The target was a phage tail assembly protein from Francisella.

Target sequence: MNVEKIELRDEVELLDGKKTKTLELREPTRADLAAVHRVAKTDIAREDAMIIRLSGISQESLDNMPICDNNKVVYALEKMGAFDYDPKS

Starting antibody Fv, with its heavy (H:) and light (L:) chains each numbered sequentially: VH: QVQLVESGGGLVQPGGSLRLSCAASGFDFSFNKMSWVRQAPGKGLEWVSAITSDGDETYYADSVKGRFTISRDNSKNTLYLQMNSLRAEDTAVYYCARARGFSIEHAYFDVWGQGTLVTVSS VL: QSALTQPASVSGSPGQSITISCTGTSSDDDFGEFVSWYQQHPGKAPKLMIYGIDLRASGVSNRFSGSKSGNTASLTISGLQAGDEADYYCSSFSSSLSQIVFGTGTKVEIK

Here is the predicted structure of the unmutated complex.
């Protein structure tokens, strides 16, 4: 079970009410990708949906996230292949 | 095996039109952004257009805006490029590419077709 | 259209390391946060080598590495081999043009 840990500059709130500066993203699954495509129509909305699903971050914390922290999160998603639905060559 | 196969290239006169197709196989086409990239003979790569996985957003290079239309049919696993008002400078090999990344701003192209040649001359 | 400038050619001897630069114009708007690199042999389609600045594509040798500092990204090829002779292109998103752009291209020569 792979988890990417991201050290943020600013504190965020999780959906369970906990606050943290270390955001953890679990490994995405095929089901995660399918779910975000069902509920979101734009690339930005899909990015948000995936980040929330993998980390449990609140939408408000994500909306207020500084660009420097957001870039760390996006890099982690790319590293994990979060939108690589087809595990091929 | 992941594969992209372009077709529809050919010789056309200035002001003419062509429609390119790209047949995709070996992956779930409907979950992937797609792009067209062209290369004039002896020249570098030039990005042309991109489209989101469900077709809700389309993007164009300034050089083709208003003349080219990207589209897709997810039921047929096919990407299209309608090219109108063609000019000599549109002469190029046109590549179909699968675009990865969350958004157009982070896109990279991990699968490419072999290209189809479009020649615009009188 | 190219907002990203690369040297026209770079050469090296077998076994050496070389670095290809990719530099935006004087504006940060011409070079996005992430960069990707493509290799193209004559008559062939491009092949993704590096994405996300420094992430290697599947099956790409660890002899290829990427980096970015300020308005310049770099591709380094260590242990040069004959098969590395090709054209190399960087790519990023240009905010000023509101589009994806490719660099001007670099021919790598083995001498």

Nothing here was measured; every structure and every effect on binding is a prediction.

The first trial changed H:Glu57 to Ile in CDR-H2, and the predicted grip on the target stayed about as it was. The glutamate had sat near the like charge of target Asp43, while the isoleucine found no lasting partner. Any relief may have been offset elsewhere, since H:Phe27 and H:Asp28 lost contacts with target Asp86 and H:Asp110 came close to target Asp84. The starting design remained the reference, the best design so far and the basis for the next trial.

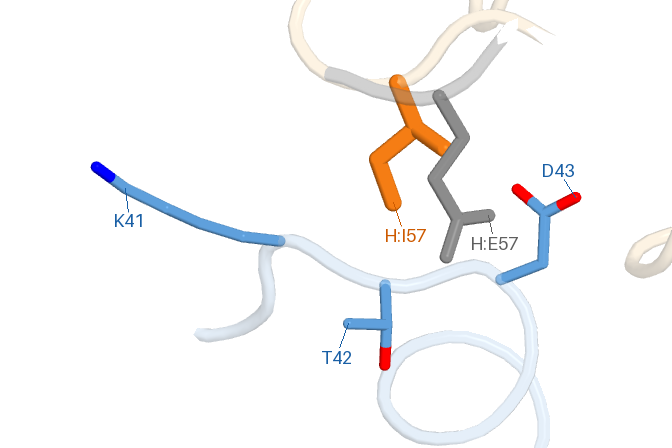
H:Glu57 to Ile beside target Lys41, Thr42 and Asp43, with the old side chain gray, the new one orange and the target's residues blue. In every panel, a dashed line is a polar contact in that particular model; the description keeps to bonds found in a majority of the models.

When H:Asp54 to Met was applied in the same loop, predicted binding went up. The aspartate had formed a salt bridge with target Arg46, whereas the methionine only grazed that residue and Lys41, so the local contacts hardly explained the gain. It may have come from adjustments farther away: H:Arg98 gained a salt bridge to target Asp86, and L:Phe34 and L:Tyr51 made new contacts with target Glu78. This variant became the reference.

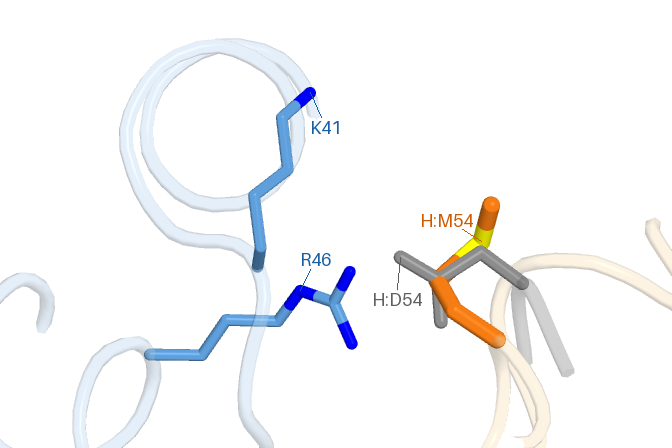
H:Asp54 to Met, with target Lys41 and Arg46.

With L:Glu33 to Asp in CDR-L1, the modelled interaction kept about the strength of the reference. Both acids rested against Asn71 on a target helix, and the shorter one added a hydrogen bond to it. Such a bond often just replaces one to water, which could explain the lack of benefit. The glutamate stayed.

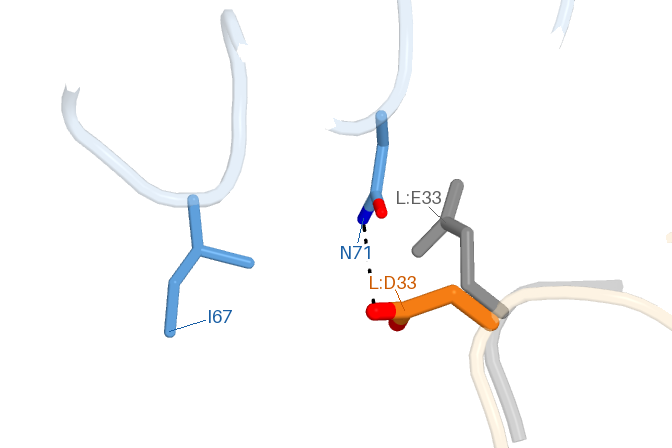
L:Glu33 to Asp, with target Ile67 and Asn71.

As a variant of the reference, L:Leu55 to Glu in CDR-L2 was predicted to be a far weaker binder. The leucine had lain across target Tyr75, Glu78 and Lys79. The variant could not be placed reliably, so there were no new contacts to read, but it probably suffered from losing a hydrophobic surface and putting an acid beside target Glu78. The leucine was retained.

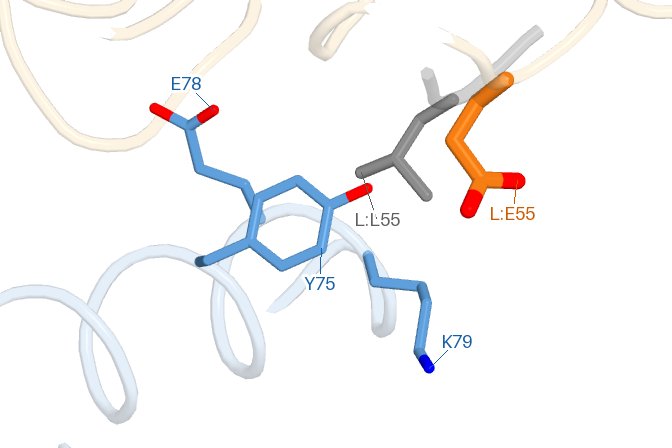
L:Leu55 to Glu, with target Tyr75, Glu78 and Lys79.

The binder was next altered by H:Ser30 to Arg in CDR-H1 and H:Arg98 to Glu in CDR-H3, which left its computed grip essentially unchanged. Position H:30 only brushed target His37 with either side chain. At H:98, the salt bridge to target Asp86 became a pairing of like charges. I would have expected a penalty, so either that bridge to a target loop was worth little or the other replacement compensated. Neither was kept.

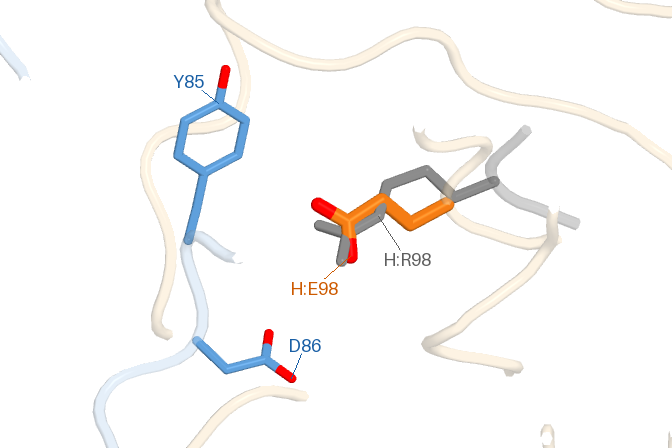
H:Arg98 to Glu, with target Tyr85 and Asp86.

When L:Gly52 to Val was introduced in CDR-L2, predicted binding went down. The glycine had scarcely reached target Tyr75 and Glu78, and the valine pressed against both. However, L:Phe34 and L:Tyr51 lost their hold on Glu78, which took a hydrogen bond from H:Tyr108 instead. The added bulk seemed to disturb a better arrangement around that helix, and the reference stood.

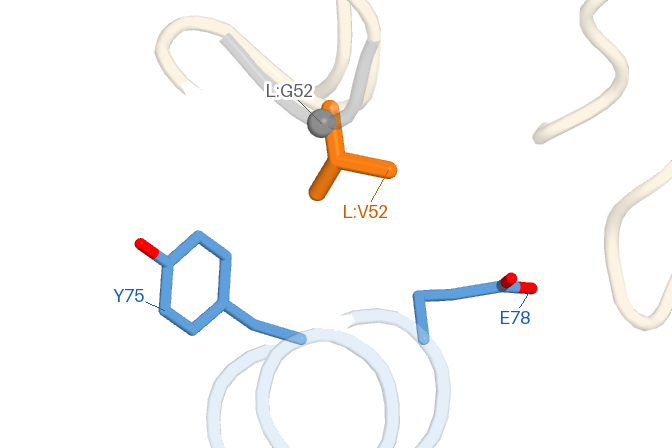
L:Gly52 to Val, with target Tyr75 and Glu78.

The next trial combined H:Thr52 to Val and H:Asp56 to Asn in CDR-H2 with L:Tyr51 to Thr in the framework, and the modelled interaction lost strength. The valine preserved the contact with target Asp43, but the asparagine only skimmed target Lys41 and Thr42, where the aspartate had rested on Thr42. The small threonine at L:51 gave up the tyrosine's packing and its hydrogen bond to the backbone of target Glu78. Either loss could have mattered, and all three replacements were dropped.

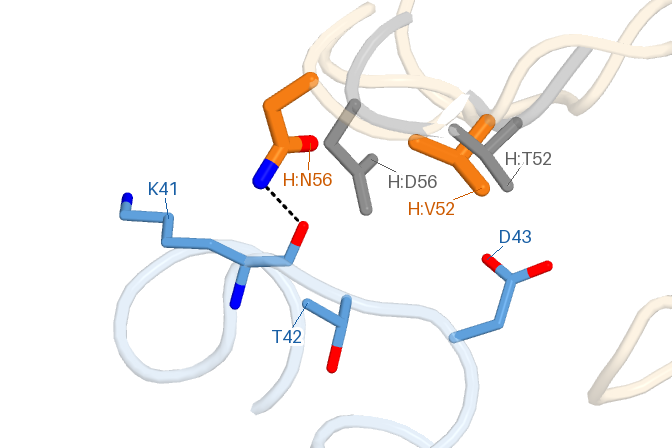
H:Asp56 to Asn and H:Thr52 to Val, with target Lys41, Thr42 and Asp43.

L:Asp54 to Glu, in CDR-L2, made a far weaker predicted binder than the reference. The aspartate had been hydrogen-bonded to target Tyr75, and with glutamate no trustworthy binding arrangement emerged. Since the charge was the same, the likeliest reading was that this site could not accommodate an extra methylene. The aspartate stayed.

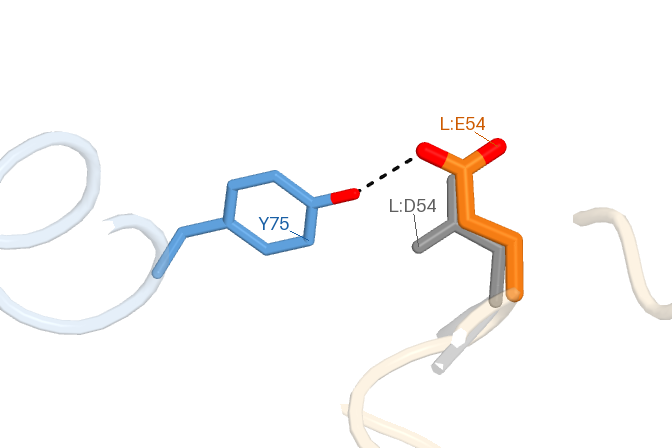
L:Asp54 to Glu, with target Tyr75.

CDR-H1 was then altered by H:Asp28 to Ile and H:Phe31 to Tyr, and the predicted grip tightened. The aspartate had no stable partner in the reference, whereas the isoleucine settled against Tyr85 and Pro87 in a target loop. The tyrosine met target Leu33 and His37 just as the phenylalanine had. A branched hydrocarbon suits aromatic and proline rings, making the isoleucine a plausible contributor, though the trial did not separate the two replacements. Both entered the reference.

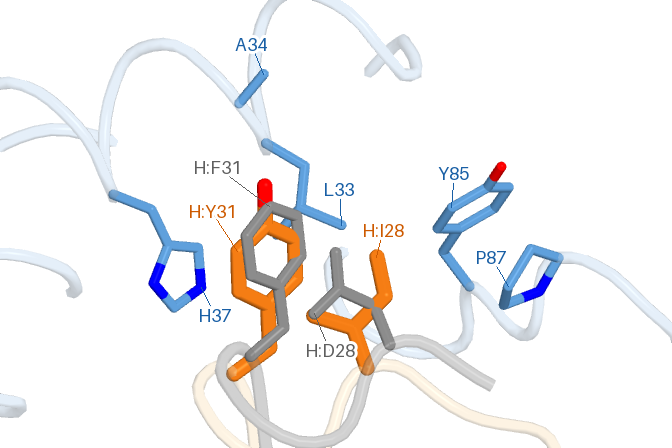
H:Phe31 to Tyr and H:Asp28 to Ile, with target Leu33, Ala34, His37, Tyr85 and Pro87.

When H:Ser103 to Val was applied in CDR-H3, computed binding stayed about flat. The serine had made no persistent contact, and the valine reached target Ile44. Meanwhile H:His106 lost its hydrogen bond to target Asn71 and L:Phe34 came off target Glu78, which may have cancelled the hydrophobic gain. The replacement was not carried forward.

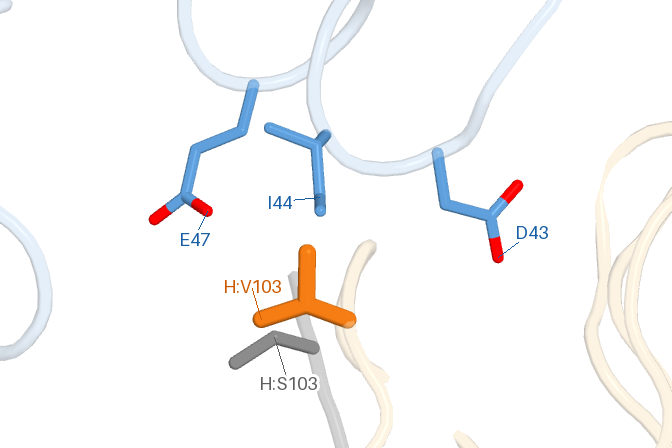
H:Ser103 to Val, with target Asp43, Ile44 and Glu47.

The interaction made by a variant with H:Tyr31 to Leu, H:Thr52 to Leu and L:Gly52 to Tyr was predicted to lose a great deal of strength. H:Leu31 kept target His37 but lost Leu33, and H:Leu52 hardly met target Asp43, on which the threonine had rested. L:Tyr52 spread over target Val74, Tyr75 and Glu78, while the heavy chain lost contacts to target Asp84, Asp86 and Pro87. The blame could not be divided, but bulk at L:52 had again accompanied a decline. The reference was unchanged.

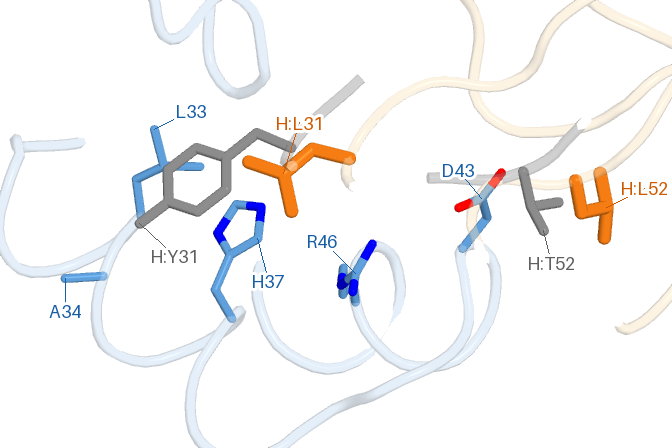
H:Tyr31 to Leu and H:Thr52 to Leu, with target Leu33, Ala34, His37, Asp43 and Arg46.

A variant carrying H:Ser53 to Asn and H:Asp56 to Glu in CDR-H2, plus L:Leu97 to Ile in CDR-L3, was a stronger predicted binder. The serine's hydrogen bonds to target Asp43 and Arg46 gave way to an asparagine lying against Arg46. The longer acid at H:56 formed a salt bridge with that arginine, although it remained near the like charge of Asp43. Neither residue at L:97 engaged the target. The new bridge was an attractive but unproven explanation, and all three replacements joined the reference.

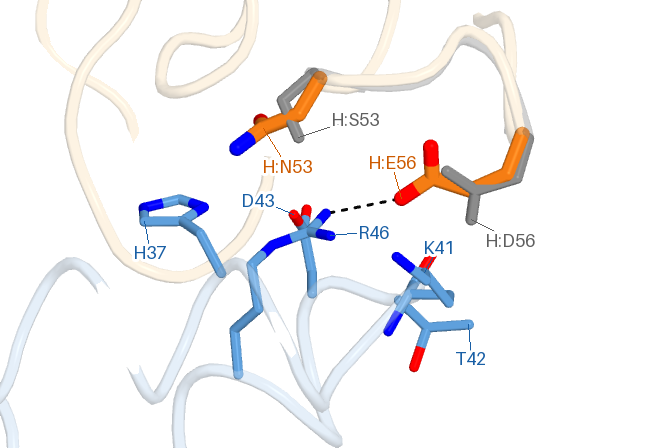
H:Ser53 to Asn and H:Asp56 to Glu, with target His37, Lys41, Thr42, Asp43 and Arg46.

Altering CDR-H3 by H:Arg100 to Phe and H:Tyr108 to Thr loosened the modelled grip greatly. The arginine had hydrogen-bonded to the backbone of target Phe83 and formed salt bridges with Asp84 and Asp86. Phenylalanine lay against target Phe83, Asp84 and Lys88, but its ring offered this acidic loop neither a charge nor a donor. The threonine also lost the tyrosine's contact with target Glu78. Both losses may have counted, and the pair was discarded.

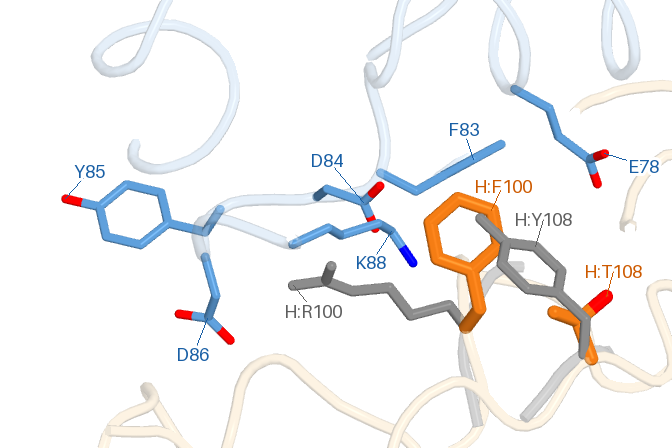
H:Arg100 to Phe and H:Tyr108 to Thr, with target Glu78, Phe83, Asp84, Asp86 and Lys88.

When H:Phe102 to Tyr, H:Ser103 to Ala and L:Tyr51 to Phe were applied together, predicted binding fell steeply. H:Phe102, in CDR-H3, had nestled among target Glu47, Val74, Leu77 and Phe83. The tyrosine left Leu77 and Phe83 and met Ile44, as though its hydroxyl were unwelcome in that largely hydrophobic site. Hydrogen bonds from H:Arg100 to target Phe83 and from H:His106 to target Asn71 also disappeared. Contacts at the other two replaced positions changed little, which cast suspicion on the tyrosine without isolating it. None was kept.

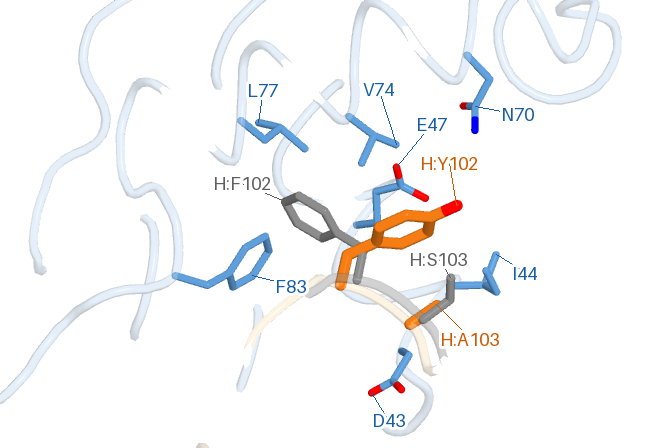
H:Phe102 to Tyr and H:Ser103 to Ala, with target Asp43, Ile44, Glu47, Val74, Leu77 and Phe83.

H:Glu57 to Ile came up again, and the computed interaction lost strength against the current reference. Neither side chain made a lasting contact, and the only difference was an added hydrogen bond from H:Asn53 to target Arg46, so the contacts did not account for the result. A replacement that was neutral in one background had become unfavorable in another, and the glutamate stayed.

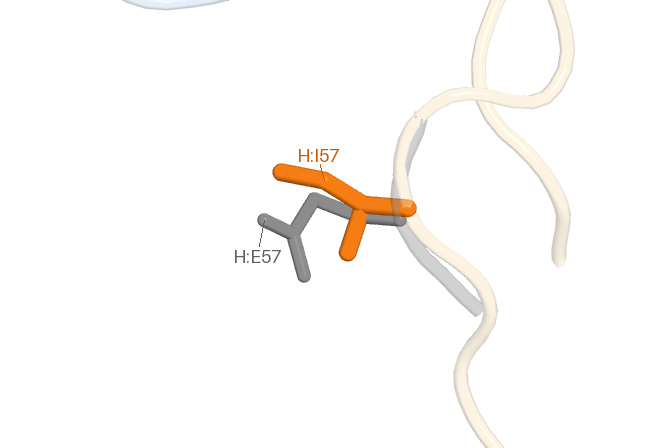
H:Glu57 to Ile, with no target residue near enough to be drawn.

As a variant of the reference, H:Tyr31 to Trp was predicted to be a stronger binder. The indole kept the tyrosine's contacts with target Leu33 and His37 and extended to Ala34 and Tyr85, spanning a helix and a loop. That broader coverage apparently outweighed the loss of H:Ile28's contact with target Tyr85 and of H:Arg100's salt bridge with target Asp84. The tryptophan variant became the reference.

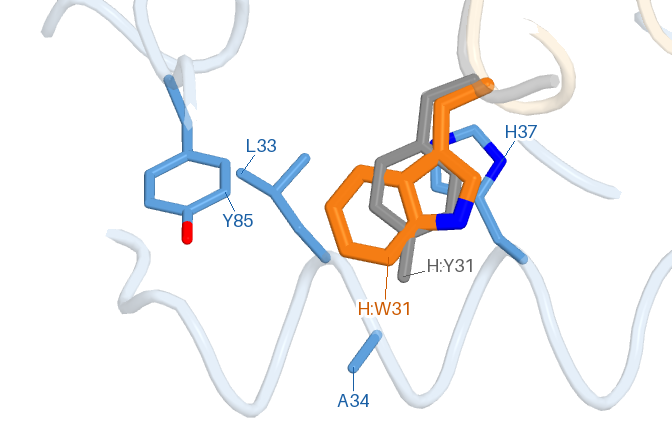
H:Tyr31 to Trp, with target Leu33, Ala34, His37 and Tyr85.

The binder was again altered by H:Ser103 to Val, and its predicted grip remained much the same. Where serine had only brushed target Asp43, valine sat against Asp43, Ile44 and Glu47. As before, H:His106 lost its hydrogen bond to target Asn71 and L:Phe34 lost target Glu78, suggesting that contact here was gained at the expense of contact elsewhere. The serine stayed.

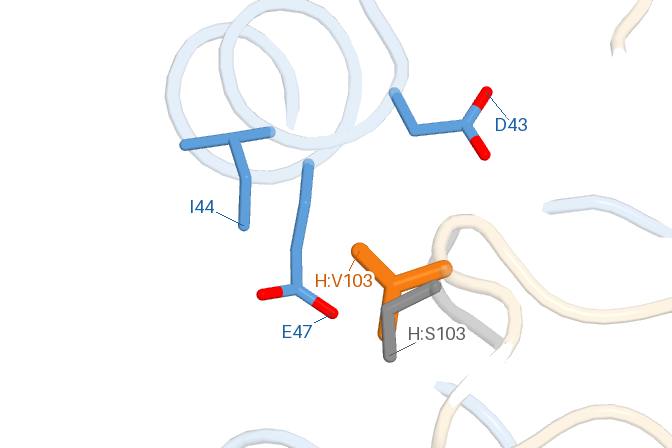
H:Ser103 to Val, with target Asp43, Ile44 and Glu47.

When H:Trp31 to Phe was applied, predicted binding dropped sharply. The smaller ring held target Leu33 and His37 but no longer reached Ala34 or Tyr85. H:Ile28 regained Tyr85, while H:Val2, H:Phe102 and H:His106 lost contacts with target Asp86, Arg46 and Asn71, respectively. This supported the idea that the indole's breadth mattered, and the tryptophan was retained.

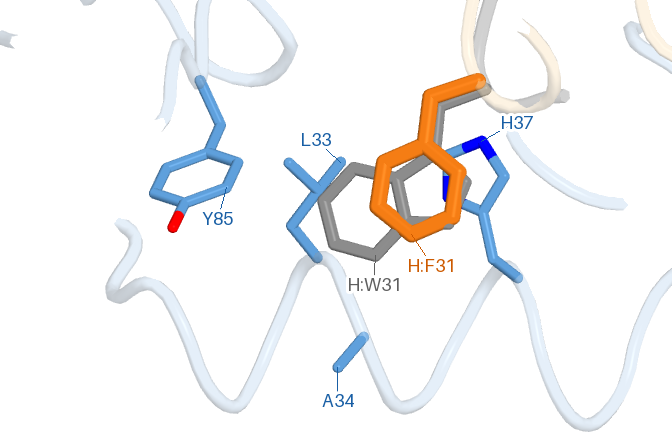
H:Trp31 to Phe, with target Leu33, Ala34, His37 and Tyr85.

The best design overall was therefore the reference established by H:Tyr31 to Trp. It differed from the start in carrying H:Ile28, H:Trp31, H:Asn53, H:Met54, H:Glu56 and L:Ile97, and was predicted to bind far better, with a confidently modelled interface.

Final sequence: VH: QVQLVESGGGLVQPGGSLRLSCAASGFIFSWNKMSWVRQAPGKGLEWVSAITNMGEETYYADSVKGRFTISRDNSKNTLYLQMNSLRAEDTAVYYCARARGFSIEHAYFDVWGQGTLVTVSS VL: QSALTQPASVSGSPGQSITISCTGTSSDDDFGEFVSWYQQHPGKAPKLMIYGIDLRASGVSNRFSGSKSGNTASLTISGLQAGDEADYYCSSFSSSISQIVFGTGTKVEIK

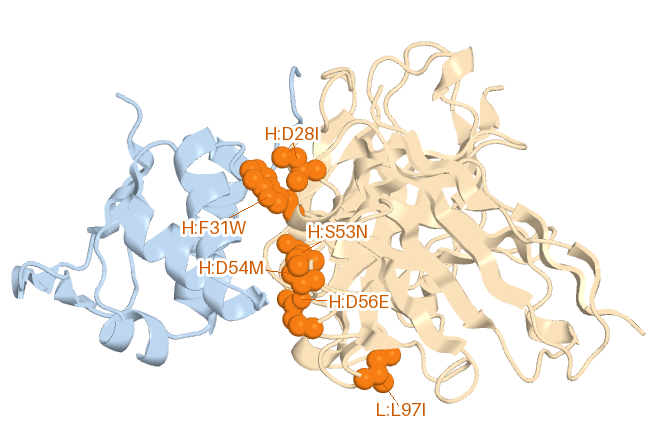
The whole final complex, with the target pale blue, the binder pale orange and the side chains that differ from the start as orange spheres.

On the heavy chain, the predictions favored a broad aromatic at H:31, where tryptophan covered target Leu33, Ala34, His37 and Tyr85 and outdid both tyrosine and phenylalanine. They also preferred methionine to aspartate at H:54, despite little direct contact. Less certainly, because the evidence came from combined replacements, they favored a hydrophobic residue at H:28 by target Pro87, a long acid at H:56 for target Arg46, arginine at H:100 for the acidic loop, and phenylalanine at H:102 against target Leu77 and Phe83.

On the light chain, they favored keeping the fit to the target helix around Tyr75 and Glu78, with glycine at L:52, a short acid at L:54 and hydrophobic leucine at L:55, alongside the rings of L:Phe34 and L:Tyr51. Extra contacts at L:33 or H:103 brought no predicted benefit. The changes to avoid were bulk at L:52, a longer acid at L:54, negative charge at L:55, a smaller ring at H:31 and, probably, loss of the charge at H:100 or a hydroxyl at H:102.